# Designing a nanobody against a Methylopila toxin

The target is a toxin from Methylopila, or possibly one domain of it: MAYRTTAAAKADLFALFRYGVENFGVAKADAYFSDLLDALDLVSDAPGVGVARPELDPPCRVLFHRLHAIYYGVESDGGVLILRVLHATRDWRRHL

The starting nanobody, numbered sequentially along its chain, is: QVQLQESGGGLVQAGGSLRLSCAASGSLSSLFTVGWYRQAPGKLRELVAAIYFGGVTRYADSVKGRFTISRDNAKNTVYLQMNSLKAEDTAVYYCNARPFSRREGSEYWGQGTQVTVSS

Modelled complex:
């Protein structure tokens, strides 16, 4: 896999998908989630696309994609670690 | 890179049951969705059932209540239990998988297994 996810990011992705299914149905949730997965691949292929946020703990990069913000770090081997995937209107300081 | 191998097809009388298996060459944890499609001669391939990561399932209306999709992560296998089979269920059944990462391919297909329901 070109990127790794933390346990928190995996939980975020699961909750996001389940919320979409419950509120919009599986077809719409599938379409939105598939588009989000393409954004994760983009981050993995070009880690510089997100905005650097050195003030966050841990320091990270953030890419806004539709309704969600993707928080990620670039590891020493150049690999990407997805830290969180949170709704864009949330207070990121409370959830990191 | 993921290879899918279907098994469990065959000839069965109407009202009977079959269980199809789809064995994946890699971990099911790398897959967003695994599902079953079917194609009868002269018809378009159609979704039968899908199971998503986390266990959400989706069924075609024509099979609801009769077919059940399930997964066994330890065996890297997805099952389609087909009960109360009808002549219109006769088709080639294909396993399909969509991975989380699309860098190596957007989806994978098995070669198919024939299901024939006789009256």
């Amino acid at each position: 896999m070109a990127y790794r996810t933390t346990a928190a990011a995996k939980a975020d992705l699961f909750a996001l998908f389940r919320y979409g299914v419950e509120n919009f149905g599986v077809a719409k949730a599938d379409a939105y989630f598939s588009d989000l997965l393409d954004a994760l691949d983009l981050v993995s292929d070009a880690p510089g696309v997100g905005v650097a946020r050195p003030e966050l703990d841990p320091p990270c990069r953030v890419l806004f994609h539709r309704l969600h913000a993707i928080y990620y770090g670039v590891e020493s081997d150049g690999g990407v670690l997805i830290l969180r995937v949170l709704h864009a209107t949330r207070d990121w300081r409370r959830h990191l | 890179q993921v290879q899918l191998q279907e098994s469990g097809g065959g000839l069965v009388q109407a009202g009977g049951s079959l269980r199809l298996s789809c064995a994946a060459s890699g971990s099911l944890s790398s897959l967003f969705t695994v599902g079953w499609y079917r194609q009868a001669p002269g018809k378009l391939r159609e979704l039968v059932a899908a199971i998503y990561f986390g266990g959400v399932t989706r069924y075609a209306d024509s099979v609801k209540g009769r077919f059940t999709i399930s997964r066994d992560n330890a065996k890297n296998t997805v099952y389609l239990q087909m009960n109360s089979l009808k002549a219109e269920d006769t088709a080639v059944y294909y396993c399909n998988a969509r991975p989380f990462s699309r860098r190596e391919g957007s989806e994978y297909w098995g070669q198919g297994t024939q299901v024939t329901v006789s009256s």

All structures and outcomes here come from computed predictions, and no affinity has been measured.

## CDR3 and CDR1 along the target helix

The first variant makes the swap R102N in the binder's CDR3. R102 forms a salt bridge with target D38, and its backbone hydrogen-bonds to target D41. Predicted affinity rises, and this variant becomes the parent sequence. N102 keeps the backbone bond and adds hydrogen bonds to target S34 and D38. A short amide can both donate and accept hydrogen bonds, which probably suits this close polar site better than a long, flexible arginine.

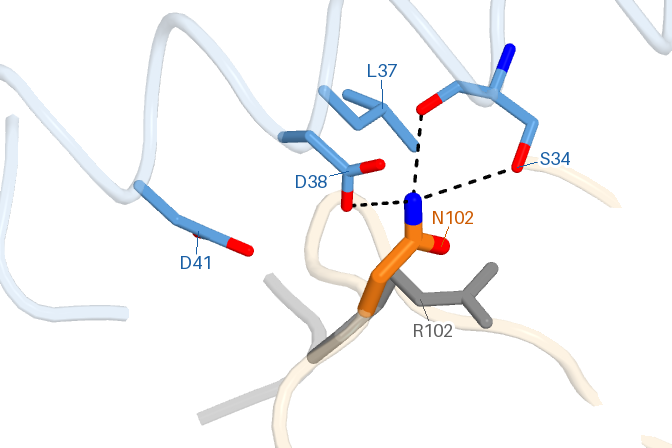
R102N beside target S34, L37, D38 and D41, with the old side chain in gray, the new one in orange and target residues in blue. Only one of the repeated predictions is pictured each time, with dashes for its possible hydrogen bonds; only those that persist from model to model count as bonds in the text.

Next comes F32W+S101L. In CDR1, F32 lies against target F17, D30 and F33, while S101 in CDR3 hydrogen-bonds to target D41. The variant is far less likely to bind, by the model, and cannot be placed reliably. Tryptophan may crowd the site, and leucine cannot replace serine's hydroxyl, but the two effects are not separable.

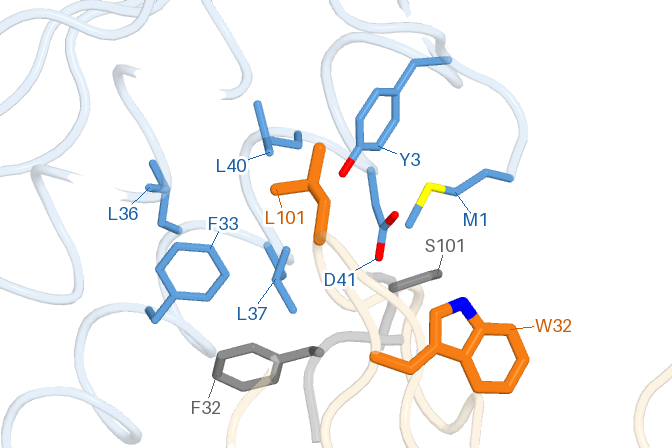
F32W+S101L laid onto the parent's pose, near target Y3, F33, L37 and D41.

F32L+N102R changes the same CDR1 ring and the asparagine that bonds to target S34 and D38. Predicted binding is much weaker, with no dependable binding geometry. Since this variant is simply the starting nanobody with leucine at 32, the missing aromatic ring is a likely cause.

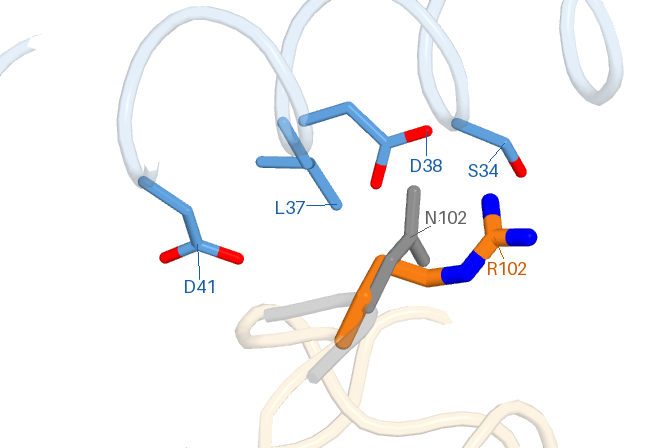
N102R beside target S34, L37, D38 and D41.

## The charged contacts and the CDR2 loop

R58W+R103G replaces two arginines. In the parent sequence, R58 of CDR2 touches target V26 and A27 and pairs with D30. R103 of CDR3 forms salt bridges with target D41 and D45 and a hydrogen bond with S44. Predicted affinity falls sharply. W58 touches only target V26, and G103 just grazes D41, so the loss of charge pairing on an acidic surface is a plausible explanation.

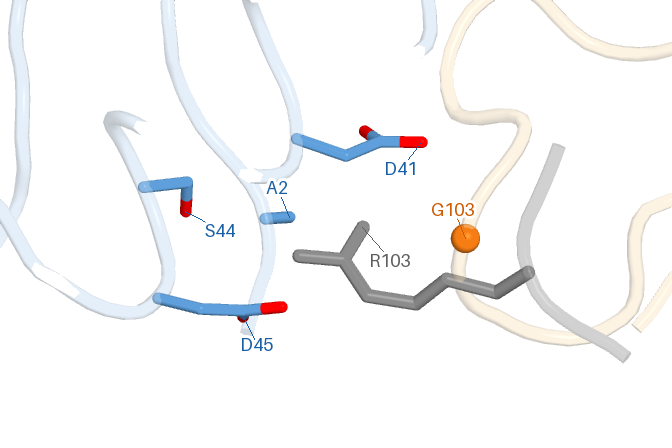
R103G beside target A2, D41, S44 and D45.

G54W puts a large ring in CDR2, where glycine makes only glancing contact with target F14. The modelled interface deteriorates severely, and the complex becomes uncertain. Tryptophan may be hard to accommodate among this parent's neighbouring side chains, though there are no reliable contacts to confirm that.

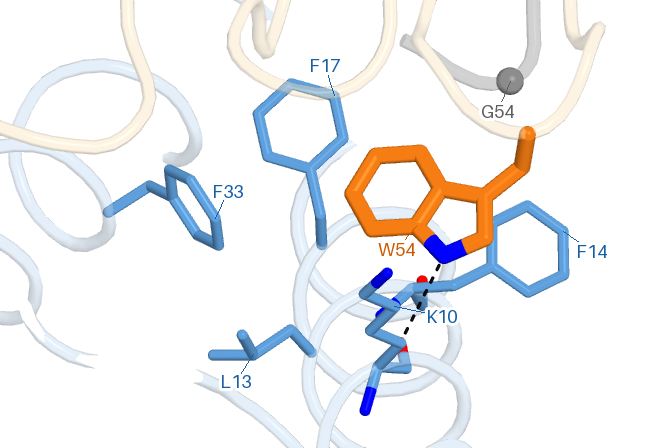
G54W beside target K10, L13, F14, F17 and F33.

F32I+N102R again alters the ring facing target F17 and F33, together with the amide facing S34 and D38. This pair is expected to reduce affinity greatly, and the model finds no convincing placement. Like leucine, isoleucine is hydrophobic but lacks a flat face, suggesting that shape matters at binder position 32.

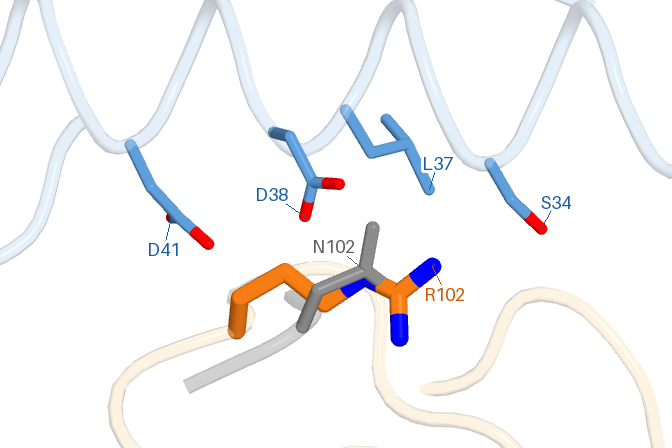
N102R with target S34, L37, D38 and D41.

R98K+S101K alters two CDR3 contacts, the salt bridge from R98 to target D30 and the hydrogen bond from S101 to target D41. Predicted binding is far weaker, and the arrangement of the chains is unresolved. Either swap could be responsible. Lysine keeps arginine's charge without its broad hydrogen-bonding group, and it is much longer than serine.

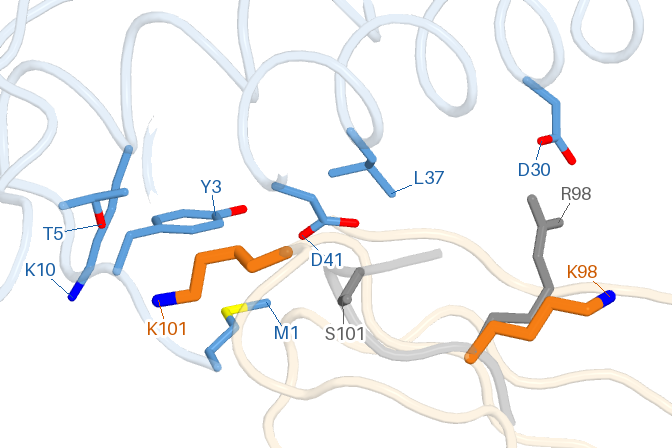
R98K+S101K laid onto the parent's pose, near target Y3, D30, L37 and D41.

R103G is now tested alone, removing the side chain that reaches target D41, S44 and D45. Predicted affinity drops steeply, with no trustworthy model of the complex. This swap therefore does harm without R58W. Glycine gives up the salt bridges and may also loosen the loop.

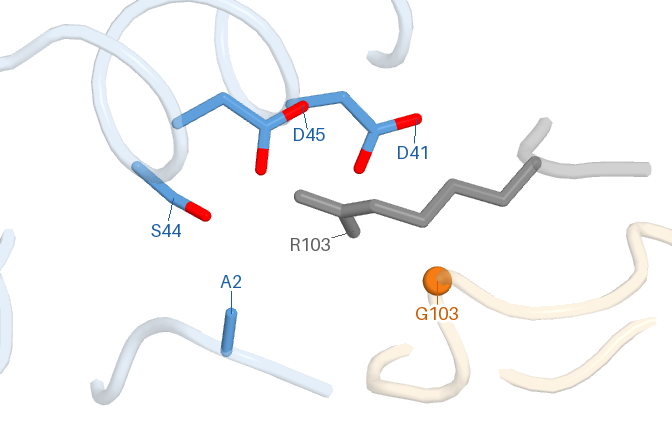
R103G laid onto the parent's pose, near target A2, D41, S44 and D45.

R58Y+R98N replaces both arginines that pair with target D30, one of which also touches V26 and A27. By the model, binding becomes much less likely, and no orientation is convincing. Neutral side chains probably leave the aspartate poorly compensated, although neither swap is isolated.

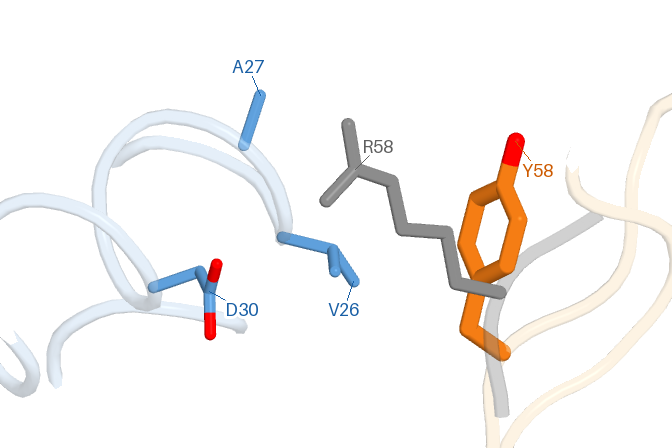
R58Y beside target V26, A27 and D30.

## The side chains facing target F17

Y52F removes a hydroxyl from CDR2. Y52 rests against target F17, V26 and D30 and hydrogen-bonds to D30. Predicted affinity falls. F52 retains the packing but loses the bond, and binder F32 also loses contact with target D30. The hydroxyl appears to help secure the binder at this aspartate.

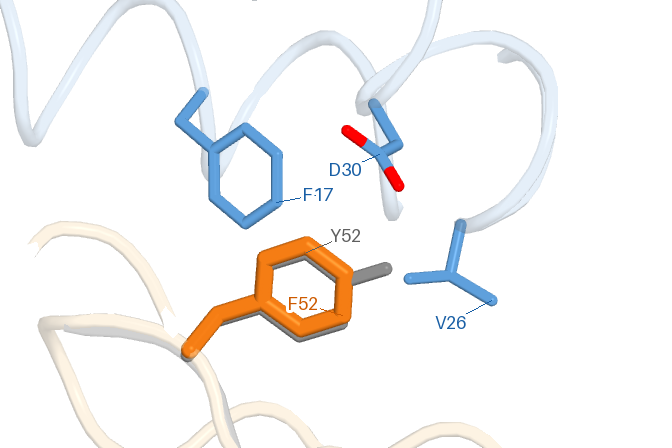
Y52F beside target F17, V26 and D30.

Y52I replaces the same tyrosine, with its ring against target F17 and its bond to D30. Here the modelled interface deteriorates drastically, leaving the binder's position in doubt. The comparison with phenylalanine suggests that the ring matters in addition to the hydroxyl.

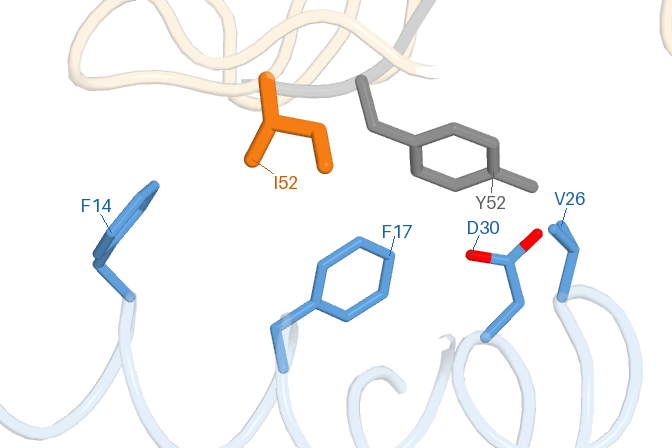
Y52I beside target F14, F17, V26 and D30.

F32Y+V56W changes the CDR1 ring that meets target F17, D30 and F33, and a CDR2 valine that touches target F17, V21 and V26. Predicted binding is stronger, and both swaps enter the parent sequence. Y32 keeps an aromatic face against target F17 and F33, reaches L37 and hydrogen-bonds to D30. W56 spreads across target F17, R18 and V21. The added bond and the broader packing could each help, so the credit stays with the pair.

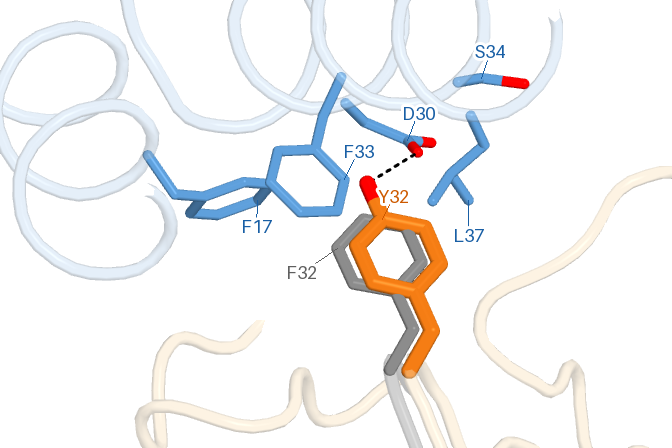
F32Y beside target F17, D30, F33, S34 and L37.

T33S+G54W combines a swap at binder T33, which has no consistent target contact, with one at the glycine that brushes target F14. The modelled interface improves, and this variant becomes the parent sequence. S33 also stays clear of the target, while W54 covers target L13, F14, F17 and F33. It displaces binder F53 from those three phenylalanines, and binder W56 gains contact with target V26.

Alone in an earlier parent, G54W sharply lowered predicted affinity. The smaller S33, or the presence of Y32 and W56, may let the loops accommodate it now, but the contacts do not show which.

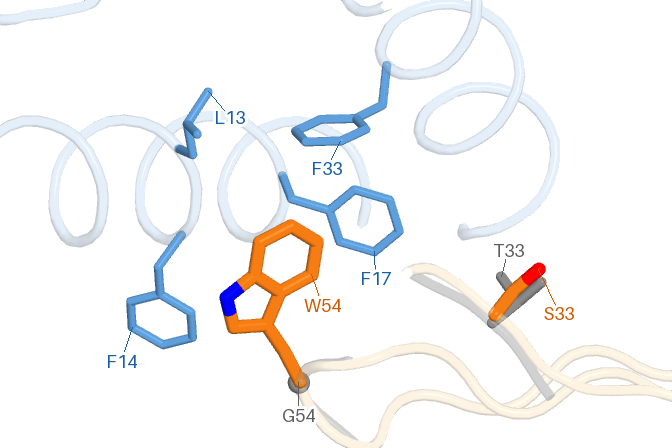
T33S+G54W with target L13, F14, F17 and F33.

## CDR3 and its CDR2 partners

N102R is applied alone to this parent, replacing the amide that bonds to target S34 and D38. The swap is expected to reduce affinity, and N102 stays. Arginine restores the salt bridge with target D38 but no longer hydrogen-bonds to S34. Binder R103 also loses its salt bridge with target D41, and W54 its contact with L13. As in the first variant, a close-fitting amide seems preferable to an extra charge.

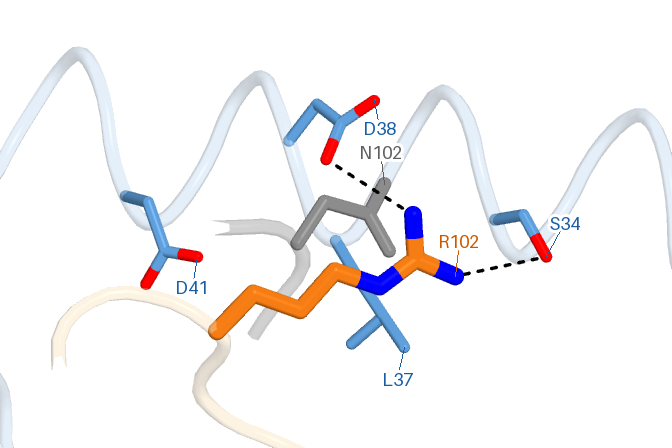
N102R near target S34, L37, D38 and D41.

W54G+N102R makes that swap again and also removes the ring covering target L13, F14, F17 and F33. Predicted binding is much weaker. R102 pairs with target D38, G54 scarcely reaches F14, and binder F53 returns to the target's phenylalanines. Binder F100 and R103 lose hydrogen bonds near the target's N-terminus. The drop exceeds that for N102R alone, which suggests that W54 contributes in this setting.

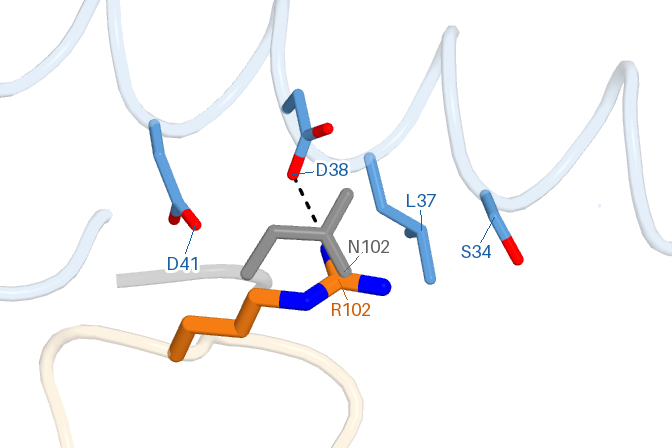
N102R alongside target S34, L37, D38 and D41.

F100V shrinks a CDR3 residue whose ring lies against target F33 and L37 and whose backbone hydrogen-bonds to target Y3. Predicted affinity falls greatly, and the model cannot settle on a complex. Valine is probably too short to fill the same hydrophobic space.

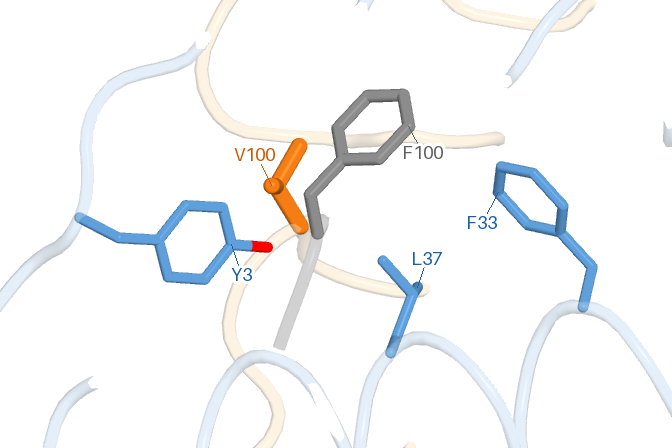
F100V beside target Y3, F33 and L37.

P99S changes the adjacent proline, which makes only marginal contact with target L37. The variant is far less likely to bind, by the model, and has no reliable placement. Direct contacts do not explain this. Proline restricts the backbone and may hold binder R98 and F100 in position.

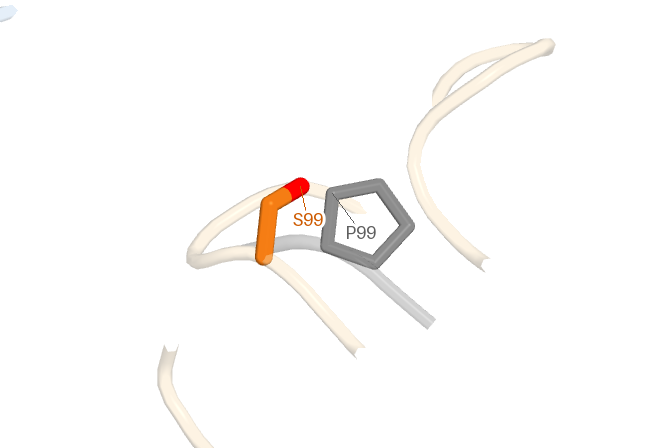
P99S, with no target residue close enough to be drawn.

Y52H returns to the CDR2 tyrosine that touches target F17 and V26 and bonds to D30. Predicted binding is weaker, so tyrosine stays. H52 keeps the hydrogen bond and the contact with target F17 but no longer reaches V26. Taken with the phenylalanine and isoleucine variants, this suggests that the site needs both tyrosine's reach and its polar tip.

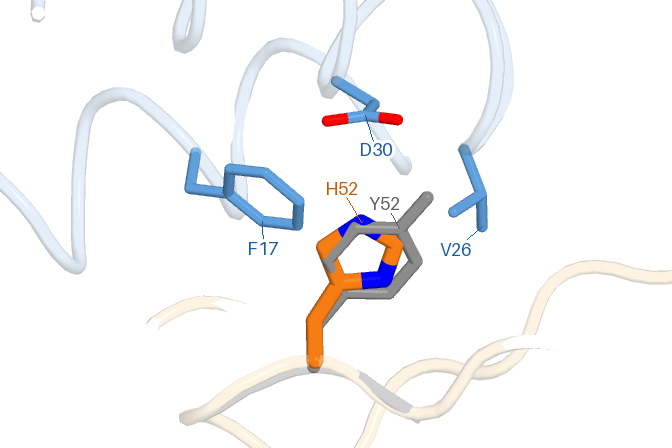
Y52H beside target F17, V26 and D30.

## What the target wants from a binder

The best design overall carries F32Y, T33S, G54W, V56W and R102N. Its interface is modelled with confidence, and its predicted binding is far stronger than that of the starting nanobody.

Its sequence is: QVQLQESGGGLVQAGGSLRLSCAASGSLSSLYSVGWYRQAPGKLRELVAAIYFWGWTRYADSVKGRFTISRDNAKNTVYLQMNSLKAEDTAVYYCNARPFSNREGSEYWGQGTQVTVSS

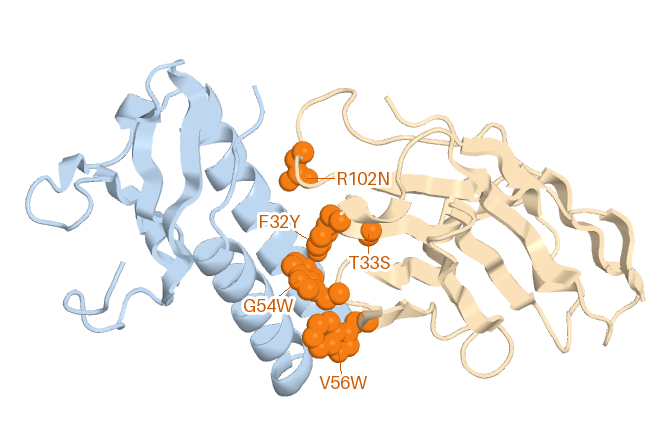
The final complex, with the target in pale blue, the binder in pale orange and the side chains that differ from the start as orange spheres.

The predictions favor aromatic side chains over the hydrophobic face formed by target L13, F14, F17, V21, V26, F33 and L37. Binder Y32, Y52, W54, W56 and F100 cover this face, although W54 is favored only in the company of Y32, S33 and W56. Target D30 sits among these contacts and is met by the hydroxyls of binder Y32 and Y52 and the charges of R58 and R98.

Farther along the helix, the predictions favor a short amide at binder 102 for target S34 and D38, and arginine at 103 for target D41 and D45. Serine at 101 bonds to target D41 and appears worth keeping, though it was only replaced alongside other swaps. Proline at 99 probably maintains the shape of the loop.

The changes to avoid, by the model, are aliphatic replacements for the rings at binder 32, 52 and 100, loss of the tyrosine hydroxyl at 52, and removal of P99 or of the arginines facing the target's aspartates. Positive charge is not favored everywhere on this acidic surface, as position 102 shows, and a bulky ring needs to be judged together with its neighbours.